Changes to an antibody Fv against a YbgA family protein

The starting design was an antibody Fv of 225 residues, set against helices and a loop of a YbgA family protein from Clostridium thailandense. All structures and effects on binding described here came from a structure prediction model, and none was measured at the bench.

Target sequence, possibly one domain of the protein: MIDKAERKRIEEEWAKYKYCIMERSYKFYKEISKSLSHSNISYEQFIGQINQFMSIKTDKSQILNTIYHVWGYFKKIASEEEKKQVLILINKYKNNQCSEREIKTLLYQYALKYNVTYLINSYYFNK

Starting design: VH: QVQLVQSGAELKKPGASVKLSCKASGYIFTDNDISWVKQATGQGLEWIGEIDPENGKAYYNEKFKGRATLTADKSTSTAYMELRSLRSEDSAVYFCARETPDDDFDIWGTGTTVTVSS VL: DIQMTQSPSSLSASVGDRVTITCKASDHVGPMFAWYQQKPGQAPRLLISGVSSLQTGVPSRFSGSGTGKDYTLTISSLQPEDFATYYCQQLFMSPLTFGGGTKVEIK

Predicted starting complex, target first:
């Protein structure tokens, strides 16, 4: 049985990991999200699951899926020029003409510009 | 159990304004954005805009900017759309819809028919 | 704005037919895409979120596919309750645009 503080700690840490997990497996992202809403797992059990899934290799399709989802934070506030920038960079990435890091750098700059605290605090950008 | 109940049909003259309501129940109103969608008779769907009920910020399709105003009242769990300077082409059914985190619309309101005639 | 072009605008089919509806985006929208069904006098109903994820209660005869700019809704064996208008929607860029619709009619 976990208390309110331990549940909050799990939820805050999940928010930081969720895009890291998503770019490795959208399936596991969904499984963890469902697990947290239905079960009383301990912080130890939660971190054990995270460490296991963080060892999974990313691939191009999962990376792209995650980029599209993270862009969602900006799609209604971004300027027309910023929308054009992200479209160009996604197309370059699809054609092996830029790296994932270049796209993450752009998205992080938008997170800072628009003060999207959820993204600023995410481990998704820590590489 | 989750539902969006919209206000009744409106008959208006050109140049008037209309304010439509969308009452949410069965979920925490401030958890999801509310979109508004226009459907003219026998026509497709057109996104008008959305409102974040938590902070009251609204975002508009440029086509409707300046004529549509979206608001929300947390205390009554009700979203509103006001459309000003009505024209005959504004005759349509107007839907509200609850947005998922990916902005697709998983719960739709019942729709409100607005008729603009002289 | 990203334009969504559906084809055909209408089709006639018989119960049991395989039906395919296509939707083309004017630019890449990736997985940020949905399909809706609308019956006369009713609000639209979400059928498929993402490219291929069926909503709860949607029959397995419905399937979605596609990538980049090109998306397909398939009904493997049309049933009487499937005669409706179908809309695609892109969710990648504001404004959140819909396709023009495809009306599926009984032959």
């Amino acid at each position: 049985m976990i208390d309110k503080a331990e549940r909050k700690r799990i939820e805050e840490e999940w928010a930081k990991y969720k895009y890291c997990i998503m770019e490795r497996s959208y399936k596991f992202y969904k499984e963890i999200s469902k697990s947290l809403s239905h079960s009383n797992i301990s912080y130890e059990q939660f971190i054990g699951q995270i460490n296991q899934f963080m060892s999974i290799k990313t691939d191009k399709s999962q990376i792209l899926n995650t980029i599209y989802h993270v862009w969602g934070y900006f799609k209604k506030i971004a300027s027309e020029e910023e929308k054009k920038q992200v479209l160009i960079l996604i197309n370059k990435y699809k054609n092996n003409q830029c790296s994932e890091r270049e796209i993450k750098t752009l998205l992080y700059q938008y997170a800072l510009k628009y003060n999207v605290t959820y993204l600023i605090n995410s481990y998704y950008f820590n590489k | 159990q989750v539902q969006l109940v919209q206000s009744g049909a409106e008959l208006k003259k050109p140049g008037a304004s209309v304010k439509l309501s969308c009452k949410a129940s069965g979920y925490i109103f401030t958890d999801n954005d509310i979109s508004w969608v226009k459907q003219a008779t026998g026509q497709g769907l057109e996104w008008i805009g959305e409102i974040d009920p938590e902070n009251g910020k609204a975002y508009y399709n440029e086509k409707f900017k300046g004529r549509a105003t979206l608001t929300a009242d947390k205390s009554t769990s009700t979203a509103y759309m006001e459309l000003r300077s009505l024209r005959s082409e504004d005759s349509a059914v107007y839907f509200c819809a609850r947005e998922t985190p990916d902005d697709d619309f998983d719960i739709w309101g019942t729709g409100t028919t607005v008729t603009v005639s002289s | 704005d990203i334009q969504m072009t559906q084809s055909p605008s209408s089709l006639s089919a018989s119960v049991g037919d395989r039906v395919t509806i296509t939707c083309k985006a004017s630019d890449h929208v990736g997985p940020m895409f949905a399909w809706y069904q609308q019956k006369p006098g009713q609000a639209p109903r979400l059928l498929i979120s993402g490219v291929s994820s069926l909503q709860t209660g949607v029959p397995s005869r419905f399937s979605g596919s596609g990538t980049g700019k090109d998306y397909t809704l398939t009904i493997s064996s049309l049933q009487p309750e499937d005669f409706a208008t179908y809309y695609c929607q892109q969710l990648f860029m504001s404004p959140l645009t819909f396709g023009g619709g495809t009306k599926v009619e009984i032959k």

Residues were numbered sequentially along each chain, not by an antibody scheme, with VH or VL marking those of the binder.

VH faced the target loop. VH Glu50 and Glu99 formed salt bridges with target Lys76, VH Asp103 paired with target Lys75, and VH Tyr59 lay against target Lys76 and Ile77. VL covered the helices. In CDR-L1, VL Asp27 rested on target Leu87, VL His28 hydrogen-bonded to target Lys94, and VL Pro31 and Met32 together spanned target Asn65, Tyr68 and His69. In CDR-L3, VL Phe92 and Met93 met target Trp71 and Leu87, amid backbone hydrogen bonds to target Trp71, Lys75 and Lys83. This design served as the first lead.

1. The first mutant combined VH Tyr59 to Leu with VL Phe92 to Trp, and was predicted to impair binding severely. The tyrosine, in CDR-H2, had covered target Lys76 and Ile77, while the phenylalanine had sat among target Tyr68, Trp71 and Leu87. The mutant could not be placed reliably, so its contacts were unknown. The larger indole may have crowded that hydrophobic patch, or leucine may have replaced the flat ring poorly. Neither change was kept.

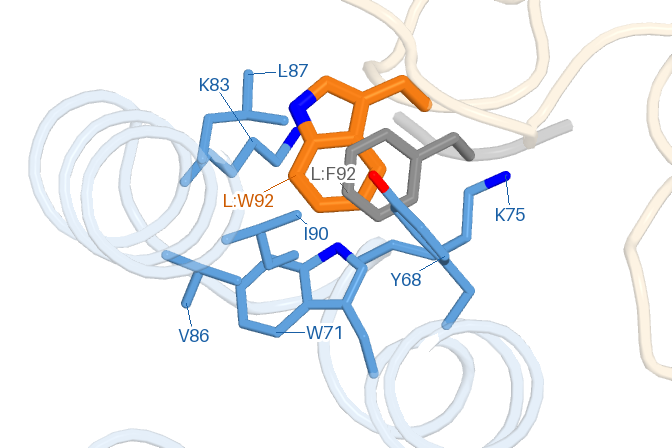
VL Phe92 to Trp, with the old side chain in gray, the new one in orange, and target residues including Tyr68, Trp71 and Leu87 in blue. Each close-up shows one of several predicted models, with close polar atoms joined by dashes; the discussion ignores those that don't recur across predictions.

2. VL Phe33 to Leu, in CDR-L1, was predicted to improve binding, and this mutant became the current lead. Neither side chain made steady contact with the target, but nearby VL His28 gained packing against target Tyr68. The effect therefore seemed indirect: a smaller hydrophobic residue may have let the loop settle with its histidine against the aromatic ring.

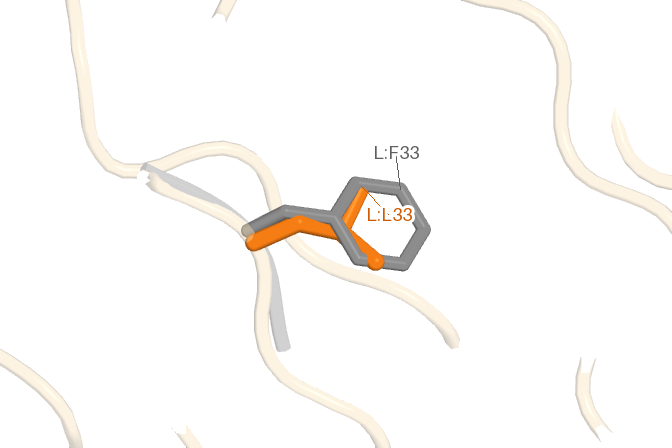
VL Phe33 to Leu, with no target residue near enough to be drawn.

3. With VL Ser53 to Gly and VL Phe92 to Gln, the mutant was far inferior to the current lead by the score and was dropped. The serine, in CDR-L2, had only grazed target Lys30, whereas the phenylalanine had nestled against target Tyr68, Trp71, Leu87 and Ile90. No dependable complex emerged. A polar amide in that hydrophobic patch was the likelier cause, although added flexibility from glycine could not be excluded.

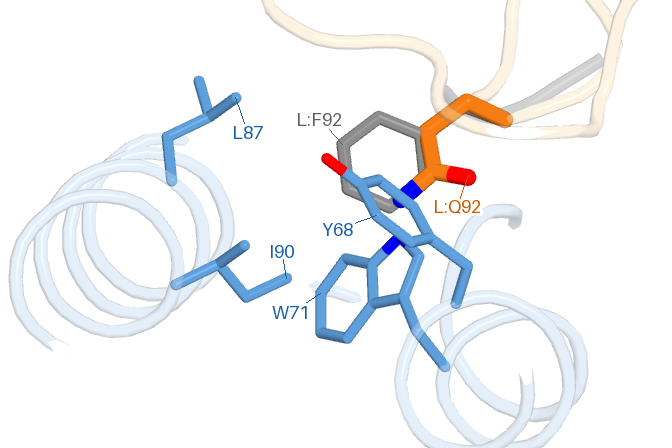
VL Phe92 to Gln, overlaid on the earlier design's pose beside target Tyr68, Trp71, Leu87 and Ile90.

4. Changing VH Asp103 to Ser and VL Gly30 to Val was predicted to impair binding greatly, so the current lead stood. In the lead, this CDR-H3 aspartate bridged both target Lys75 and Lys76, and the CDR-L1 glycine brushed target Tyr68. The mutant's position on the target was uncertain. Serine lacked the charge for those bridges, and branched valine may have strained its loop; either could have been responsible.

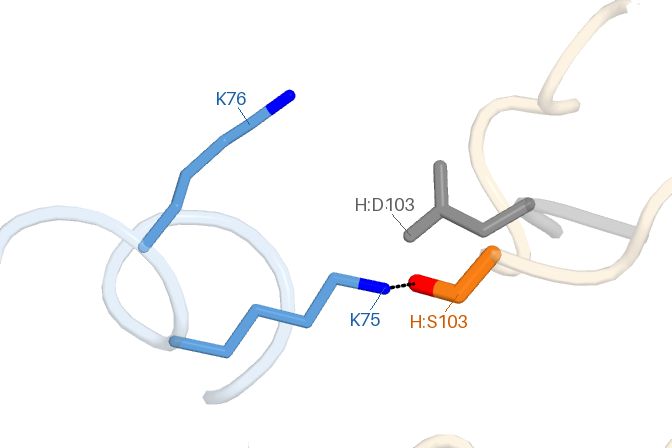
VH Asp103 to Ser, shown with target Lys75 and Lys76.

5. VH Tyr59 to His together with VH Glu99 to Thr gave a mutant inferior by the score, and it was set aside. Histidine stayed against target Lys76 but no longer reached target Ile77, and threonine, in CDR-H3, gave up the salt bridge to target Lys76. Across the interface, VL His28 lost its packing on target Tyr68, along with the hydrogen bonds it had made in the current lead to that tyrosine and to the backbone of target Leu87. The cost could not be assigned to either change alone.

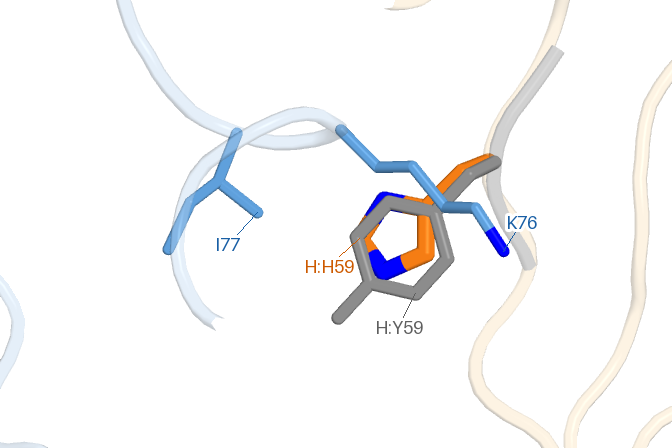
VH Tyr59 to His, next to target Lys76 and Ile77.

6. VH Pro101 to Leu, in CDR-H3, was paired with VL Leu33 to Phe. The pair was predicted to impair binding and was not retained. Neither position held steady contact with the target before or after. However, VL His28 left target Tyr68 and the Leu87 backbone and returned to its original partner, target Lys94. This supported the idea that VL position 33 influenced where the histidine lay, though removing the proline may also have mattered.

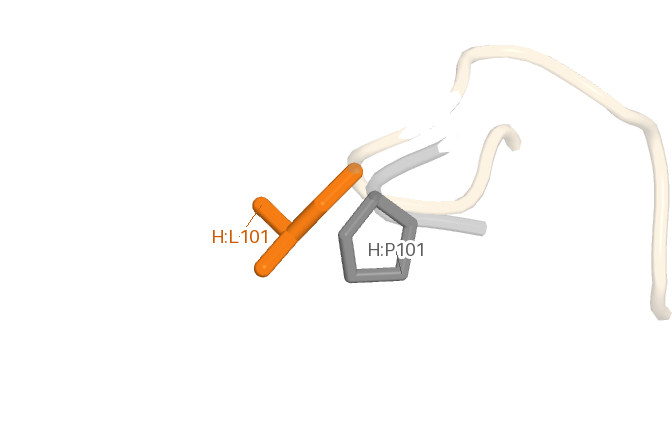
VH Pro101 to Leu, with no target residue within drawing distance.

7. The mutant carrying VL Val29 to Ile and VL Met32 to Lys was much inferior by the score, leaving the current lead in place. VL position 29 skimmed target Tyr68 with either side chain. Methionine had packed against target Tyr68 and His69, but lysine hardly reached them, and VL His28 again traded target Tyr68 and Leu87 for Lys94. A charged tip probably suited these rings less well than a thioether, although the bulkier isoleucine could also have shifted CDR-L1.

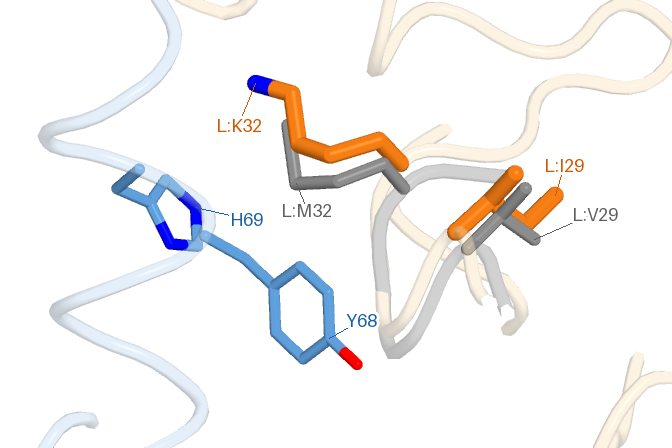
VL Met32 to Lys and VL Val29 to Ile, with target Tyr68 and His69.

8. For VH Asp102 to Gly with VL Ser94 to Asp, the prediction was sharply impaired binding, and both changes were discarded. The CDR-H3 aspartate had made only glancing contact with target His69. The CDR-L3 serine had rested on target Lys76 and shared a backbone hydrogen bond with target Lys83. No trustworthy pose was found, even though the new acid might have been expected to suit those lysines. The site may have needed a small residue, or glycine may have loosened CDR-H3.

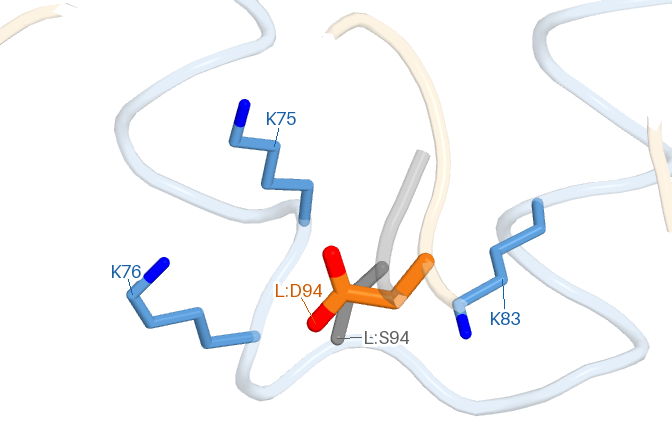
VL Ser94 to Asp, among target Lys75, Lys76 and Lys83.

9. VH Glu50 to Asp and VH Asp104 to Glu produced a mutant superior by the score, which became the current lead. At VH position 50, in CDR-H2, the shorter acid preserved both the packing and the salt bridge with target Lys76. VH position 104, in CDR-H3, had no lasting target contact in either form. The contacts did not explain the gain.

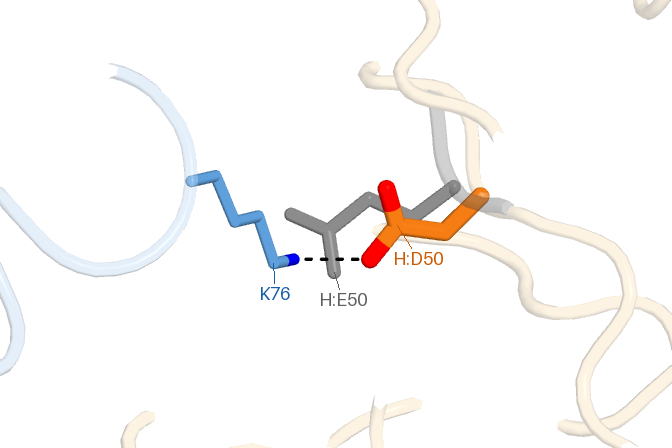
VH Glu50 to Asp, beside target Lys76.

10. Together, VL Met93 to Trp and VL Ser94 to Gln were predicted to impair binding heavily, and the current lead was kept. The methionine had fitted against target Trp71, Lys83 and Leu87, with the serine alongside at target Lys76 and Lys83. The model gave no reliable arrangement for the mutant. Since both replacements were larger, crowding of a closely fitted CDR-L3 was a plausible reason.

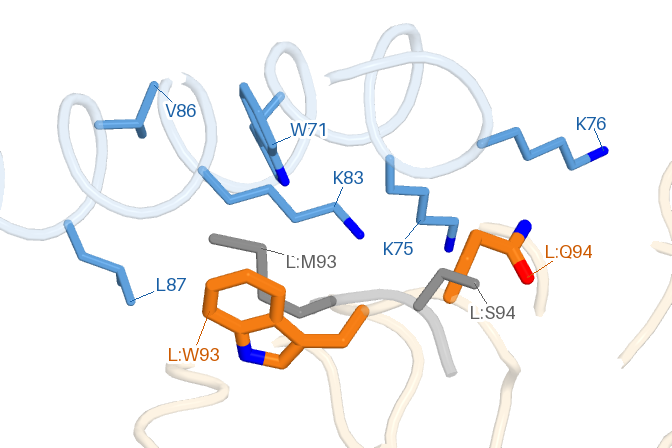
VL Met93 to Trp and VL Ser94 to Gln, with target residues including Trp71, Lys76, Lys83 and Leu87.

11. The single change VL Asp27 to Met was far inferior by the score and was not carried forward. Methionine lay against target Leu87 as aspartate had, but VL Met93 lost its own contact with that leucine. A hydrophobic side chain might have seemed a natural partner here, yet the longer residue may have competed with CDR-L3 for the same surface.

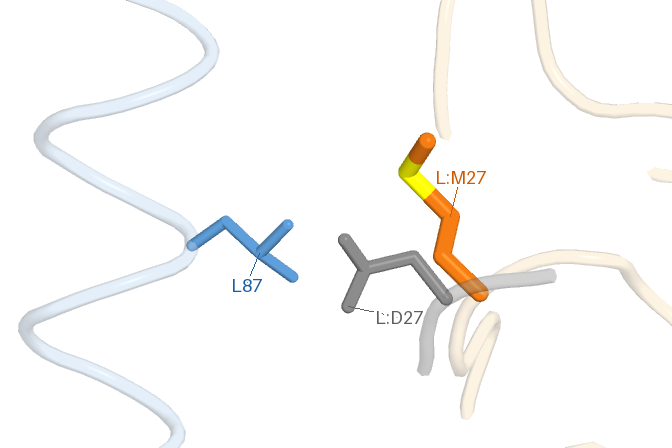
VL Asp27 to Met, next to target Leu87.

12. VH Glu99 to Asn plus VL Asp27 to Asn was predicted to improve binding, and the mutant took over as the current lead. VL Asn27 remained on target Leu87, while VH Asn99 lost the salt bridge and kept only a faint contact with target Lys76. That bridge thus appeared dispensable, perhaps because VH Asp50 and Asp103 already paired with the lysine. A neutral residue of aspartate's size may also have suited the leucine better, but neither change was tested alone.

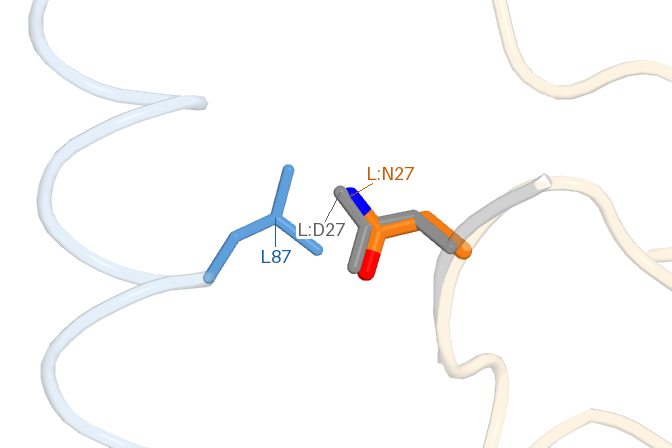
VL Asp27 to Asn, shown with target Leu87.

13. VH Asp33 to Ser, in CDR-H1, left predicted binding about the same, and the current lead was unchanged. The aspartate had been at the edge of contact with target Lys76, and serine made no steady contact. This peripheral charge seemed to contribute little.

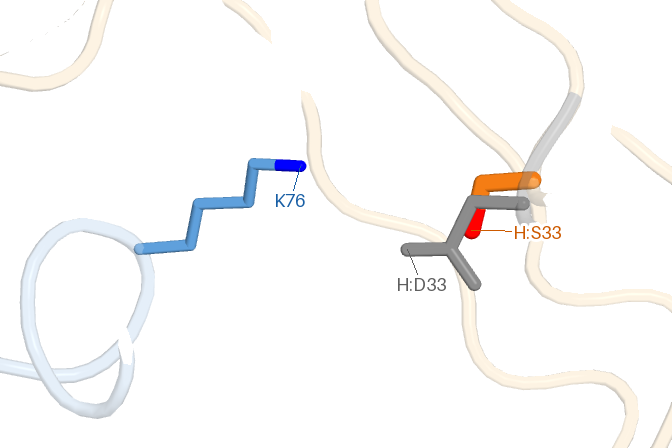
VH Asp33 to Ser, with target Lys76.

14. Combining VL Val29 to Ile with VL Met32 to Gly was predicted to impair binding strongly, and the mutant was dropped. Isoleucine still brushed target Tyr68, but glycine left no side chain to cover target Tyr68 and His69. VL His28 lost its hold on target Tyr68 and the Leu87 backbone, and a new salt bridge from VH Asp33 to target Lys76 did not compensate. The contacts pointed to the missing methionine, as in mutant 7, but both mutants also carried VL Ile29, so the causes remained entangled.

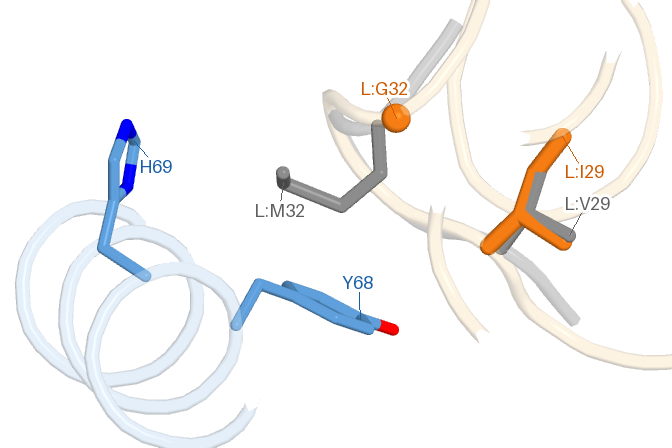
VL Met32 to Gly and VL Val29 to Ile, beside target Tyr68 and His69.

15. VH Asp50 to Glu was roughly level with the current lead by the score, so aspartate stayed. Both acids lay against target Lys76 and formed the salt bridge. Length seemed unimportant here, which hinted that the gain in mutant 9 owed more to VH Glu104, although other positions had changed in between.

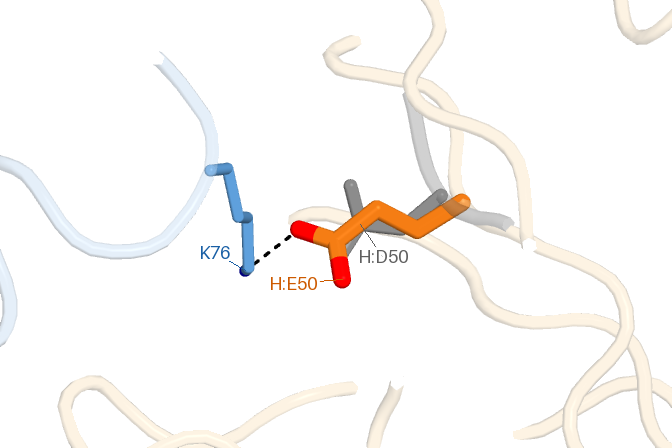
VH Asp50 to Glu, next to target Lys76.

The best design overall was mutant 12, far superior to the start by the score. It carried VH Glu50 to Asp, VH Glu99 to Asn, VH Asp104 to Glu, VL Asp27 to Asn and VL Phe33 to Leu, and its interface was predicted with confidence.

Final design: VH: QVQLVQSGAELKKPGASVKLSCKASGYIFTDNDISWVKQATGQGLEWIGDIDPENGKAYYNEKFKGRATLTADKSTSTAYMELRSLRSEDSAVYFCARNTPDDEFDIWGTGTTVTVSS VL: DIQMTQSPSSLSASVGDRVTITCKASNHVGPMLAWYQQKPGQAPRLLISGVSSLQTGVPSRFSGSGTGKDYTLTISSLQPEDFATYYCQQLFMSPLTFGGGTKVEIK

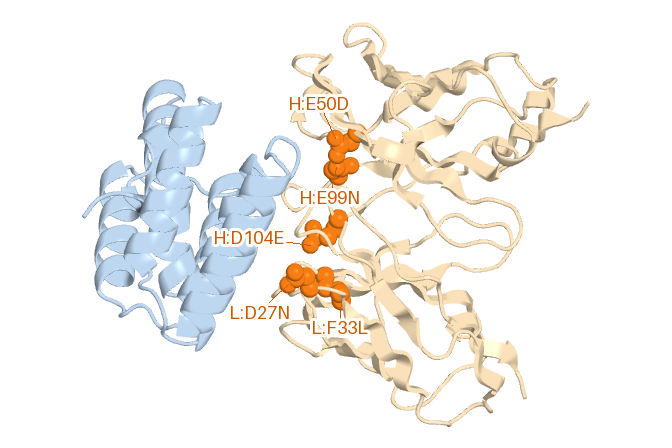
The whole final complex, with the target in pale blue, the binder in pale orange, and side chains that differ from the start as orange spheres.

The predictions favored a binder that met the target's loop with charge and its helices with closely fitted packing. At target Lys75, Lys76 and Ile77, this meant either acid at VH 50, aspartate at VH 103 and tyrosine at VH 59, with no evident need for acids at VH 33 or 99. Around target Tyr68, His69, Trp71, Leu87 and Ile90, it meant phenylalanine at VL 92, methionines at VL 32 and 93, and a compact residue such as asparagine at VL 27. VL His28 was best placed against target Tyr68, apparently helped by leucine at VL 33. The predictions argued against methionine at VL 27 and, on the weaker evidence of paired changes, against larger or more polar residues at VL 92 to 94, lysine or glycine at VL 32, and loss of the charge at VH 103.